# Variants of an antibody Fv against AlpA

The target is AlpA, a putative DNA-binding transcriptional regulator from Pseudomonadota.

Target sequence: MTLELPGLLEKTAFLREKQLVGDAKKQIAGLLPFSRATLWRRVKNGTFPAPIKLSERTTAWSTAEIRKWIADPTGYRASNIHAYR

Starting Fv, numbered sequentially along each chain: VH: EVQLVESGGGLVQPGGSLRLSCAASGFTLRRYMMNWVRQAPGKGLEWVGEILDFRGVVTTHYAESVKGRFTISRDDSKNSLYLQMNSLKTEDTAVYYCARDGEDYYSPEPGTEEPAPWGQGTTVTVSS VL: DIVMTQTPLSLSVTPGQPASISCKSSQSLLDFDGNTELNWVLQKPGQSPQRLIYELSKRDSGVPDRFSGSGSGTDFTLKISRVEAEDVGVYYCMQRYSDPTFGQGTKLEIK

Structure prediction before any mutation:
């Protein structure tokens, strides 16, 4: 189930896309008020954390990086926005 | 000129498999979110799925009606997008289009909206 | 999925007269950054779909200014100020806030 964003960040190390932006088909509200398009626009331009591969089939976001974004949403800039990630 | 050309459609029996191709020219395919959209005879448009590559992190999404049966992939050396369709059903009968998003998802700089072209479509008929 | 409902489903217009197509979404398409994730797509007879309007009101390159999109977070309108013969076809609204979904389509004909 969906937890409030601060509580979920305290309990998990990683979040997946549908936890961030929700899944309207399953009536799961996203933790962020982003469209999927806005999530990826911000990832692209470095104003939201980039995802990482946990495995060949699993893509996720570090909660540590999301906490940095929450602390300063307008000022956040992703580190390592180049191919070295 | 930016172009998308689908191919690989045909007649297939229920339970069969088919692989569609979408050849892109005039742009680097992996830089954009790419979509498959279908249109059953006499019906409206239905989104099938999408693929996005952010610097080697590949994300795909599928409509519930095709999830588990269809797989989107691409071959960057051929600048081509693919739709592998397995366990086909009669309700999968449609014209299948590939379509490009209007944004470049590879560059870190903010971009302007670009054309969002559609291919000409390829017809899949699933019939006994 | 976000349900998109179009009205009318069919429209006959005298050349030179205006046309208006309505689209409603089952949830707001306005996101955190102020973008409204609503597109309009036209499929002319015998042709592939083509995008006309993106992000609520922005016209694609080459789309005449007689086409305009407007709306709120859930109620949207495509207007054609003076319908021409080449405008015939089926118009779809489409959301891309989440997994994309289309309205049923509105067939525009010349009478």
């Amino acid at each position: 189930m969906t937890l409030e964003l601060p509580g979920l960040l305290e309990k998990t190390a990683f979040l997946r896309e549908k936890q961030l932006v929700g899944d309207a088909k399953k009536q799961i509200a996203g933790l962020l008020p982003f469209s999927r398009a806005t999530l990826w626009r911000r990832v692209k331009n470095g104003t939201f954390p980039a995802p990482i591969k946990l495995s060949e089939r699993t893509t996720a976001w570090s909660t540590a990086e999301i906490r940095k974004w929450i602390a300063d949403p307008t000022g956040y800039r992703a580190s390592n926005i180049h191919a070295y990630r | 000129e930016v172009q998308l050309v689908e191919s690989g459609g045909g007649l297939v029996q229920p339970g069969g498999s088919l692989r569609l191709s979408c050849a892109a020219s005039g742009f680097t395919l992996r830089r954009y979110m790419m979509n498959w959209v279908r249109q059953a005879p006499g019906k409206g448009l239905e989104w099938v799925g999408e693929i996005l590559d952010f610097r080697g992190v590949v994300t795909t999404h599928y409509a519930e009606s095709v999830k588990g049966r269809f797989t989107i992939s691409r071959d960057d050396s051929k600048n081509s997008l693919y739709l592998q369709m397995n366990s086909l059903k009669t309700e999968d009968t449609a014209v299948y289009y590939c379509a490009r998003d209007g944004e470049d998802y590879y560059s870190p700089e903010p971009g302007t909206e670009e054309p969002a072209p559609w291919g000409q479509g390829t017809t899949v008929t699933v019939s006994s | 999925d976000i349900v998109m409902t179009q009205t009318p489903l069919s429209l006959s217009v005298t050349p030179g007269q205006p046309a208006s197509i309505s689209c409603k979404s089952s949830q707001s398409l306005l996101d955190f950054d102020g973008n409204t994730e609503l597109n309009w797509v036209l499929q002319k007879p015998g042709q592939s779909p083509q995008r006309l309007i993106y992000e609520l009101s922005k016209r694609d390159s080459g789309v005449p200014d007689r086409f305009s999109g407007s709306g709120s977070g859930t109620d949207f309108t495509l207007k054609i100020s003076r319908v021409e013969a080449e405008d015939v076809g089926v118009y779809y609204c489409m959301q891309r806030y989440s997994d994309p979904t289309f309205g049923q389509g509105t067939k525009l004909e010349i009478k």

All structures and effects described here are predictions from a structural model, unverified by experiment.

## Light-chain Asp33Tyr

In CDR-L1, Asp33 rests against target Thr38 and forms a salt bridge with target Arg42. Following Asp33Tyr, predicted binding is reduced, and the starting design remains the incumbent, the best so far. The variant cannot be placed reliably on the target. A likely reason is that neutral tyrosine cannot replace the charge pairing.

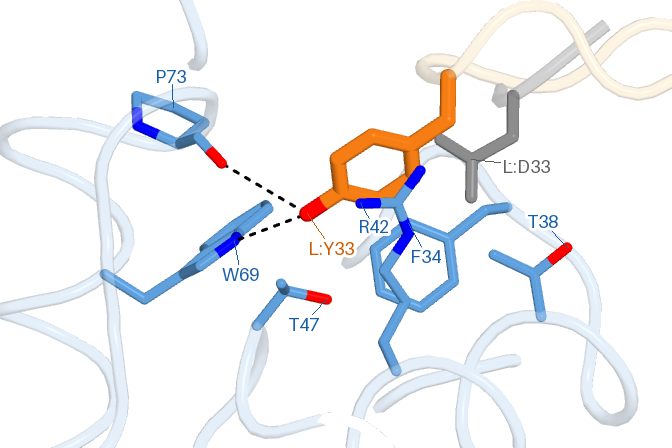
Light-chain Asp33Tyr near target Phe34, Thr38 and Arg42, with the old side chain gray, the new one orange and target residues blue. Throughout, dashed lines are the polar contacts of just the one model drawn; the text counts only contacts that most of the models share.

## Heavy-chain Glu103Phe

Glu103, in CDR-H3, lies against target Arg41 and pairs with its charge. For the binder carrying Glu103Phe, the modelled association is on par with that of the incumbent, which is retained. Phenylalanine contacts target Arg41 and Lys44, and heavy-chain Ser107 gains a backbone hydrogen bond to that lysine. These gains may offset the lost salt bridge.

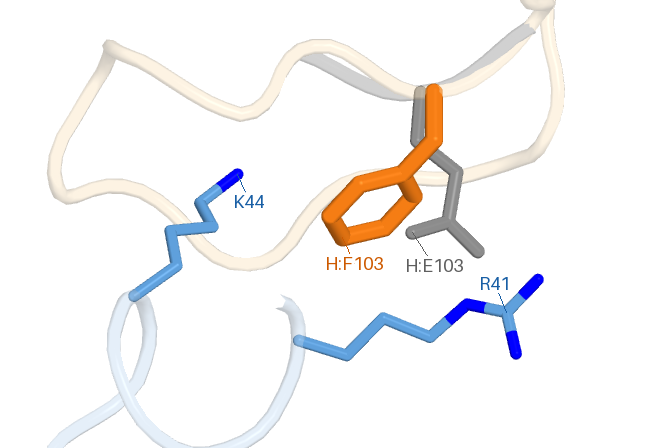
Heavy-chain Glu103Phe with target Arg41 and Lys44.

## Heavy-chain Tyr105Phe and light-chain Phe32Gly

Tyr105 of CDR-H3 leans on target Trp40. Phe32 of CDR-L1 contacts target Pro33 and Phe34 and shares a backbone hydrogen bond with the proline. This variant's affinity is estimated to be higher than the incumbent's, and both mutations are carried forward.

Heavy-chain Phe105 touches target Lys44 as well as Trp40, while heavy-chain Glu103 shifts from target Arg41 to Lys44. Light-chain Gly32 keeps the backbone bond, and neighboring Asp31 gains contacts with target Phe34, Ser35 and Thr38. Glycine may let the loop settle closer, although neither mutation can be credited alone.

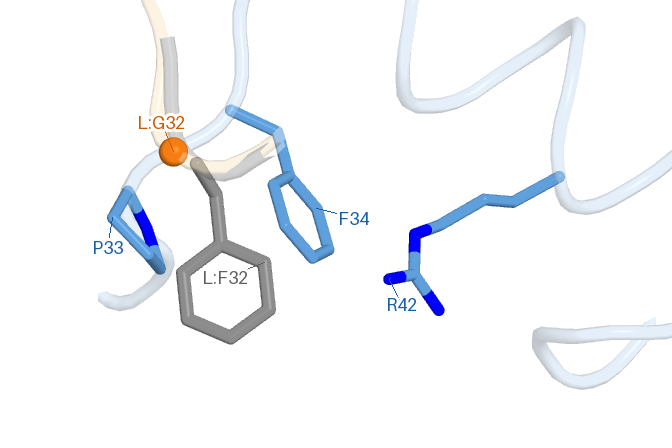
Light-chain Phe32Gly with target Pro33, Phe34 and Arg42.

## Heavy-chain Val58Ala and light-chain Ser98Trp

Val58 of CDR-H2 only grazes target Thr59, and Ser98 of CDR-L3 scarcely reaches target Ala24 and Arg36. With both mutations, the binder is predicted to underperform the incumbent. Alanine stays marginal, whereas tryptophan covers target Val21 through Ala24 and hydrogen-bonds to the Val21 backbone. These added contacts do not explain the decline.

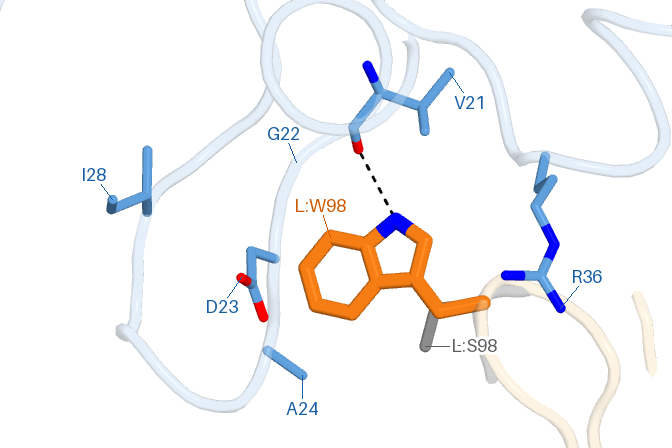
Light-chain Ser98Trp with target Val21 through Ala24, Ile28 and Arg36.

## Heavy-chain Glu103Asp and light-chain Arg96Leu

Heavy-chain Glu103 now lies along target Lys44 in a salt bridge, while Arg96 of CDR-L3 brushes target Ala37. Following the two mutations, computed binding is sharply reduced, and no dependable pose emerges. The shorter aspartate may fit poorly, or the arginine may support the binder's loops among nearby acidic residues. The two effects cannot be separated.

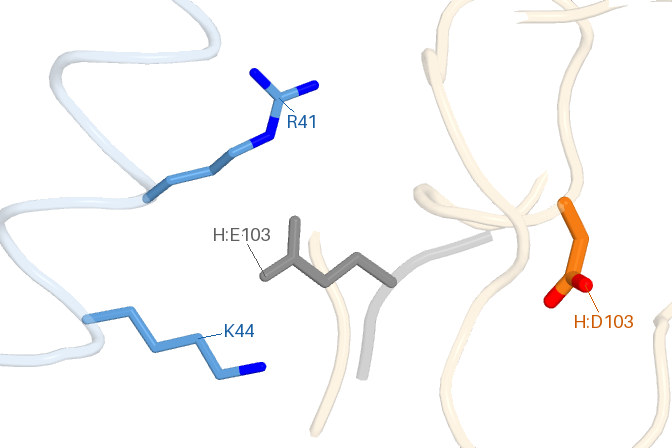
Heavy-chain Glu103Asp, overlaid on the earlier design's pose, with target Arg41 and Lys44.

## Light-chain Asp31Gly and Tyr97Arg

Asp31 of CDR-L1 nestles against target Phe34, Ser35 and Thr38, hydrogen-bonding to the last two. Tyr97 of CDR-L3 contacts target Ser35 and bonds backbone to backbone with target Arg36. For the binder carrying both mutations, predicted association is strongly disfavored relative to the incumbent, and its placement is uncertain. Glycine removes a hydrogen-bond acceptor, and arginine brings positive charge toward an arginine-rich helix. Either could be responsible.

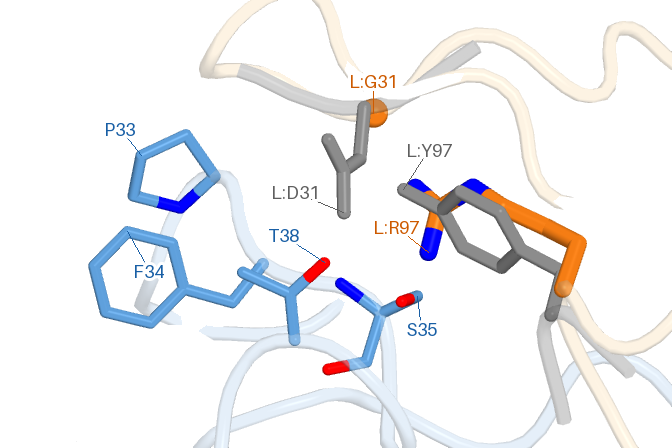
Light-chain Asp31Gly and Tyr97Arg with target Pro33, Phe34, Ser35 and Thr38.

## Light-chain Tyr97Val and Pro100Gln

In CDR-L3, Tyr97 meets target Ser35 and the Arg36 backbone, while Pro100 makes only glancing contact with that arginine. The variant's affinity is estimated to be lower than the incumbent's. Valine preserves both interactions, but glutamine finds no lasting partner, and light-chain Asp31 loses its packing against target Ser35. Despite gains elsewhere, including heavy-chain Arg55 against target Ile81, the loop may suffer from losing aromatic bulk or proline's rigidity.

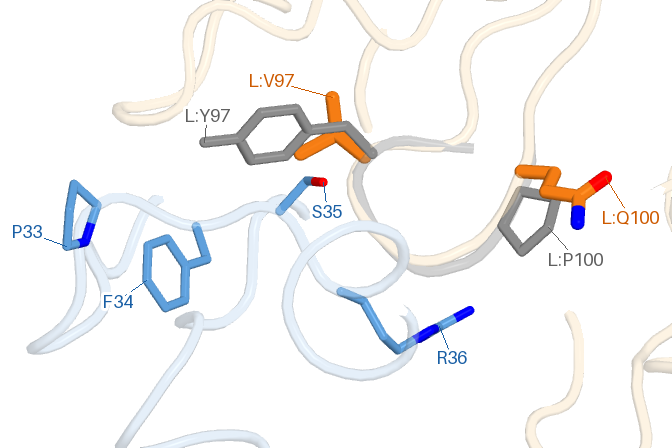
Light-chain Tyr97Val and Pro100Gln with target Pro33 through Arg36.

## Heavy-chain Glu50Tyr and Phe105Met

Glu50 of CDR-H2 forms a salt bridge with target Arg36, and Phe105 of CDR-H3 sits against target Trp40 and Lys44. Assessed with both mutations, the binder is expected to underperform the incumbent by a wide margin. Its bound geometry is unresolved. Replacing a charge partner with a bulky neutral ring is a plausible cause, though flexible methionine may also fit the tryptophan less well.

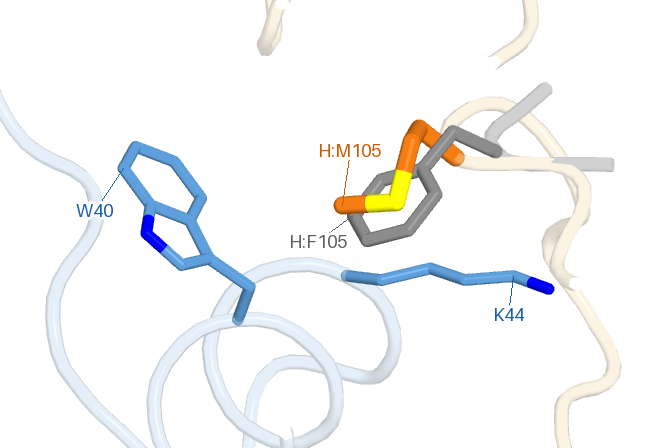
Heavy-chain Phe105Met, overlaid on the earlier design's pose, with target Trp40 and Lys44.

## Heavy-chain Met33Arg and light-chain Asn35Tyr

Met33 of CDR-H1 has no persistent target contact, and Asn35 of CDR-L1 hydrogen-bonds to target Thr38. Following these mutations, predicted binding is enhanced, and the variant becomes the incumbent.

Light-chain Tyr35 lies against target Arg41, whose flat guanidinium group suits an aromatic partner. Heavy-chain Val57 gains contact with target Ile52, and heavy-chain Val58 a backbone hydrogen bond to target Thr59. These gains may outweigh the repulsion expected where heavy-chain Arg33 nears target Arg36 and heavy-chain Arg30 nears target Arg85.

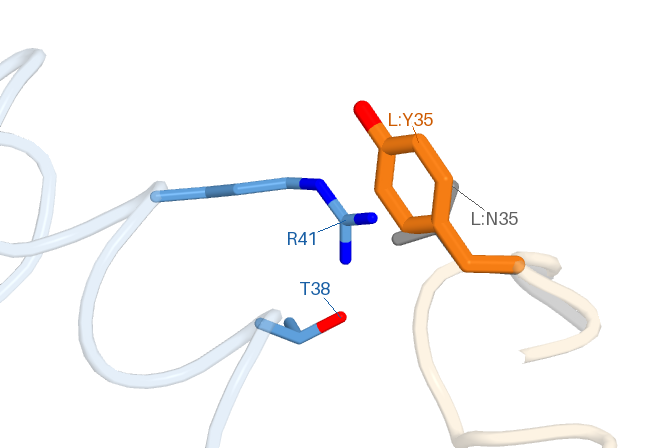
Light-chain Asn35Tyr with target Thr38 and Arg41.

## Heavy-chain Arg33Ala

Heavy-chain Arg33 sits close to the like charge of target Arg36. For the binder carrying Arg33Ala, modelled association is disfavored relative to the incumbent, so arginine stays. Alanine makes no stable contact, and heavy-chain Phe54 loses its packing against target Trp40. The arginine may therefore help position neighboring side chains, a service worth more than its electrostatic cost.

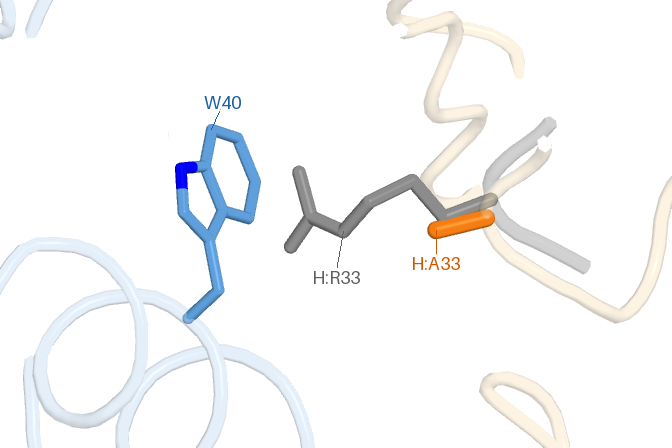
Heavy-chain Arg33Ala with target Trp40.

## Light-chain Asp33Phe and Ser98Thr

Light-chain Asp33 contacts target Thr38 and pairs with Arg42, while light-chain Ser98 skims target Ala24 and Arg36. This variant's affinity is estimated to be far lower than the incumbent's, with no convincing bound arrangement. The lost salt bridge is the likelier cause, given the earlier Asp33Tyr result, although threonine may contribute.

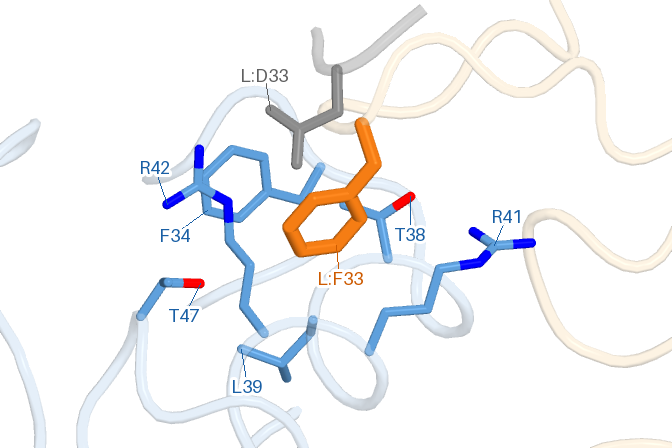
Light-chain Asp33Phe, overlaid on the earlier design's pose, with target Phe34, Thr38, Arg41 and Arg42.

## Heavy-chain Arg55Lys and light-chain Asp33Phe

Arg55 of CDR-H2 hydrogen-bonds to the backbone of target Asn80 and Ile81, and light-chain Asp33 again engages target Thr38 and Arg42. With this pair of mutations, the binder is predicted to fall far short of the incumbent and cannot be positioned with confidence. Lysine keeps the charge but may not reproduce arginine's hydrogen bonds. Still, every aromatic replacement of light-chain Asp33 fares poorly, which suggests that its carboxylate matters.

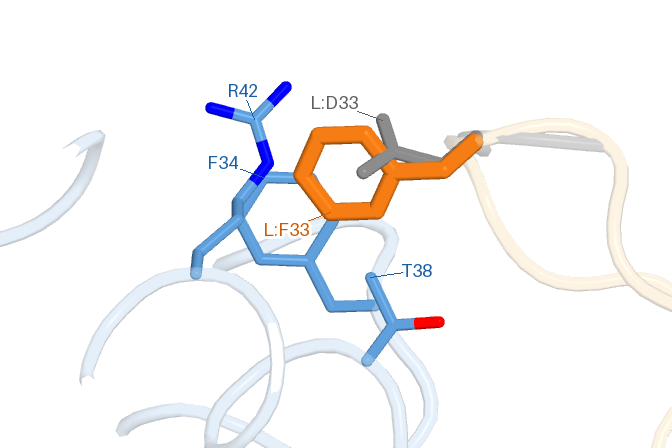
Light-chain Asp33Phe, overlaid on the earlier design's pose, with target Phe34, Thr38 and Arg42.

## Heavy-chain Asp104Gly and light-chain Asp31Gly

Asp104 of CDR-H3 bonds through its backbone to target Lys44. Light-chain Asp31 touches target Phe34 and hydrogen-bonds to Ser35 and Thr38. Following the two mutations, computed binding is greatly reduced, and the pose is ill defined. Glycine can still make a backbone bond but cannot replace side-chain bonds, so suspicion falls on Asp31Gly, as in its earlier pairing. A looser CDR-H3 could add to the loss.

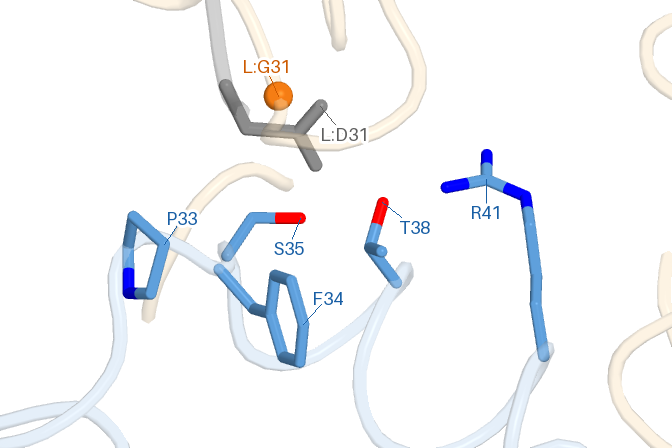
Light-chain Asp31Gly, overlaid on the earlier design's pose, with target Phe34, Ser35 and Thr38.

## Heavy-chain Glu103Leu

In the incumbent, heavy-chain Glu103 retains its packing and salt bridge with target Lys44. For the binder carrying Glu103Leu, predicted association is favored over the incumbent, and the mutation is kept.

Leucine itself only brushes target Arg41. Heavy-chain Ser107 gains a backbone bond to target Lys44 and heavy-chain Val57 reaches target Pro51, while heavy-chain Thr59 leaves target Trp40. The benefit may be indirect, through loop shape. The Ser107 bond alone cannot explain it, since that bond also appears with Glu103Phe.

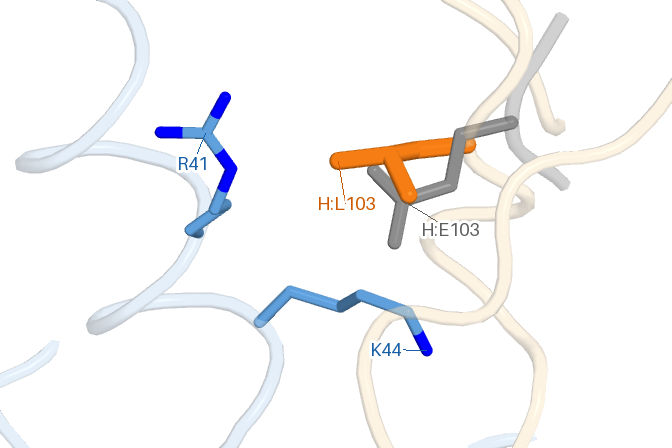
Heavy-chain Glu103Leu with target Arg41 and Lys44.

## Heavy-chain Val57Phe

Val57 of CDR-H2 fits against target Pro51 and the strand residues Ile52, Lys53 and Thr59. The Val57Phe variant's affinity is estimated to be lower than the incumbent's. The ring keeps the first three contacts but trades target Thr59 for Tyr84, and heavy-chain Val58 loses its backbone bond to that threonine. The larger side chain probably lifts the loop from the strand.

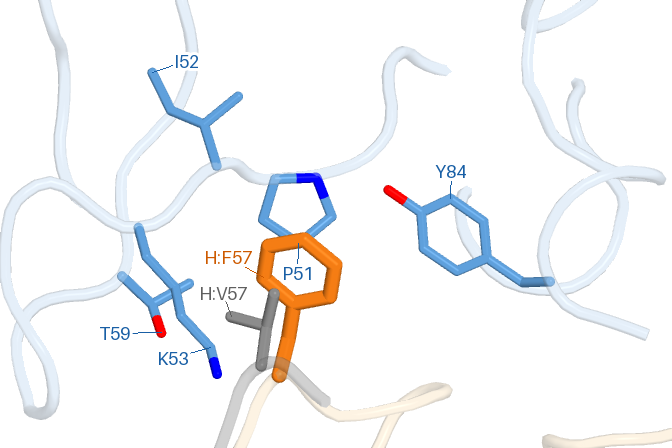
Heavy-chain Val57Phe with target Pro51, Ile52, Lys53, Thr59 and Tyr84.

## The final design and what AlpA wants

The best design overall is the Glu103Leu variant, which also carries heavy-chain Met33Arg and Tyr105Phe and light-chain Phe32Gly and Asn35Tyr. It is predicted to bind far better than the start, with moderate confidence in the modelled interface.

Final Fv: VH: EVQLVESGGGLVQPGGSLRLSCAASGFTLRRYRMNWVRQAPGKGLEWVGEILDFRGVVTTHYAESVKGRFTISRDDSKNSLYLQMNSLKTEDTAVYYCARDGLDFYSPEPGTEEPAPWGQGTTVTVSS VL: DIVMTQTPLSLSVTPGQPASISCKSSQSLLDGDGYTELNWVLQKPGQSPQRLIYELSKRDSGVPDRFSGSGSGTDFTLKISRVEAEDVGVYYCMQRYSDPTFGQGTKLEIK

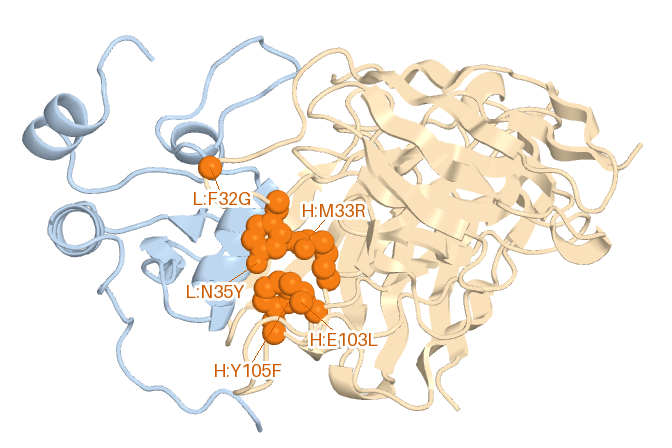
The final complex, with the target pale blue, the binder pale orange and side chains that differ from the start as orange spheres.

The predictions favor acidic partners for the target's helical arginines: heavy-chain Glu50 and light-chain Asp99 for Arg36, light-chain Glu37 and Glu55 for Arg41, and light-chain Asp33 for Arg42. They also favor light-chain Asp31 as a hydrogen-bond acceptor for target Ser35 and Thr38. Of these acids, only Asp33 is mutated in isolation.

Around the charges, the favored packing places heavy-chain Leu52, Phe54 and Phe105 on target Trp40, light-chain Tyr35 and Tyr97 on target Arg41 and Ser35 respectively, and compact heavy-chain Val57 against the target's strands. Target Lys44 is served by the CDR-H3 backbone, with leucine preferred to glutamate at heavy-chain 103. Glycine suffices at light-chain 32, and arginine is preferred to alanine at heavy-chain 33 despite the nearby like charge.

The predictions argue against removing the CDR-L1 aspartates, putting a bulky ring at heavy-chain 57, and assuming that extra contacts alone make a better binder.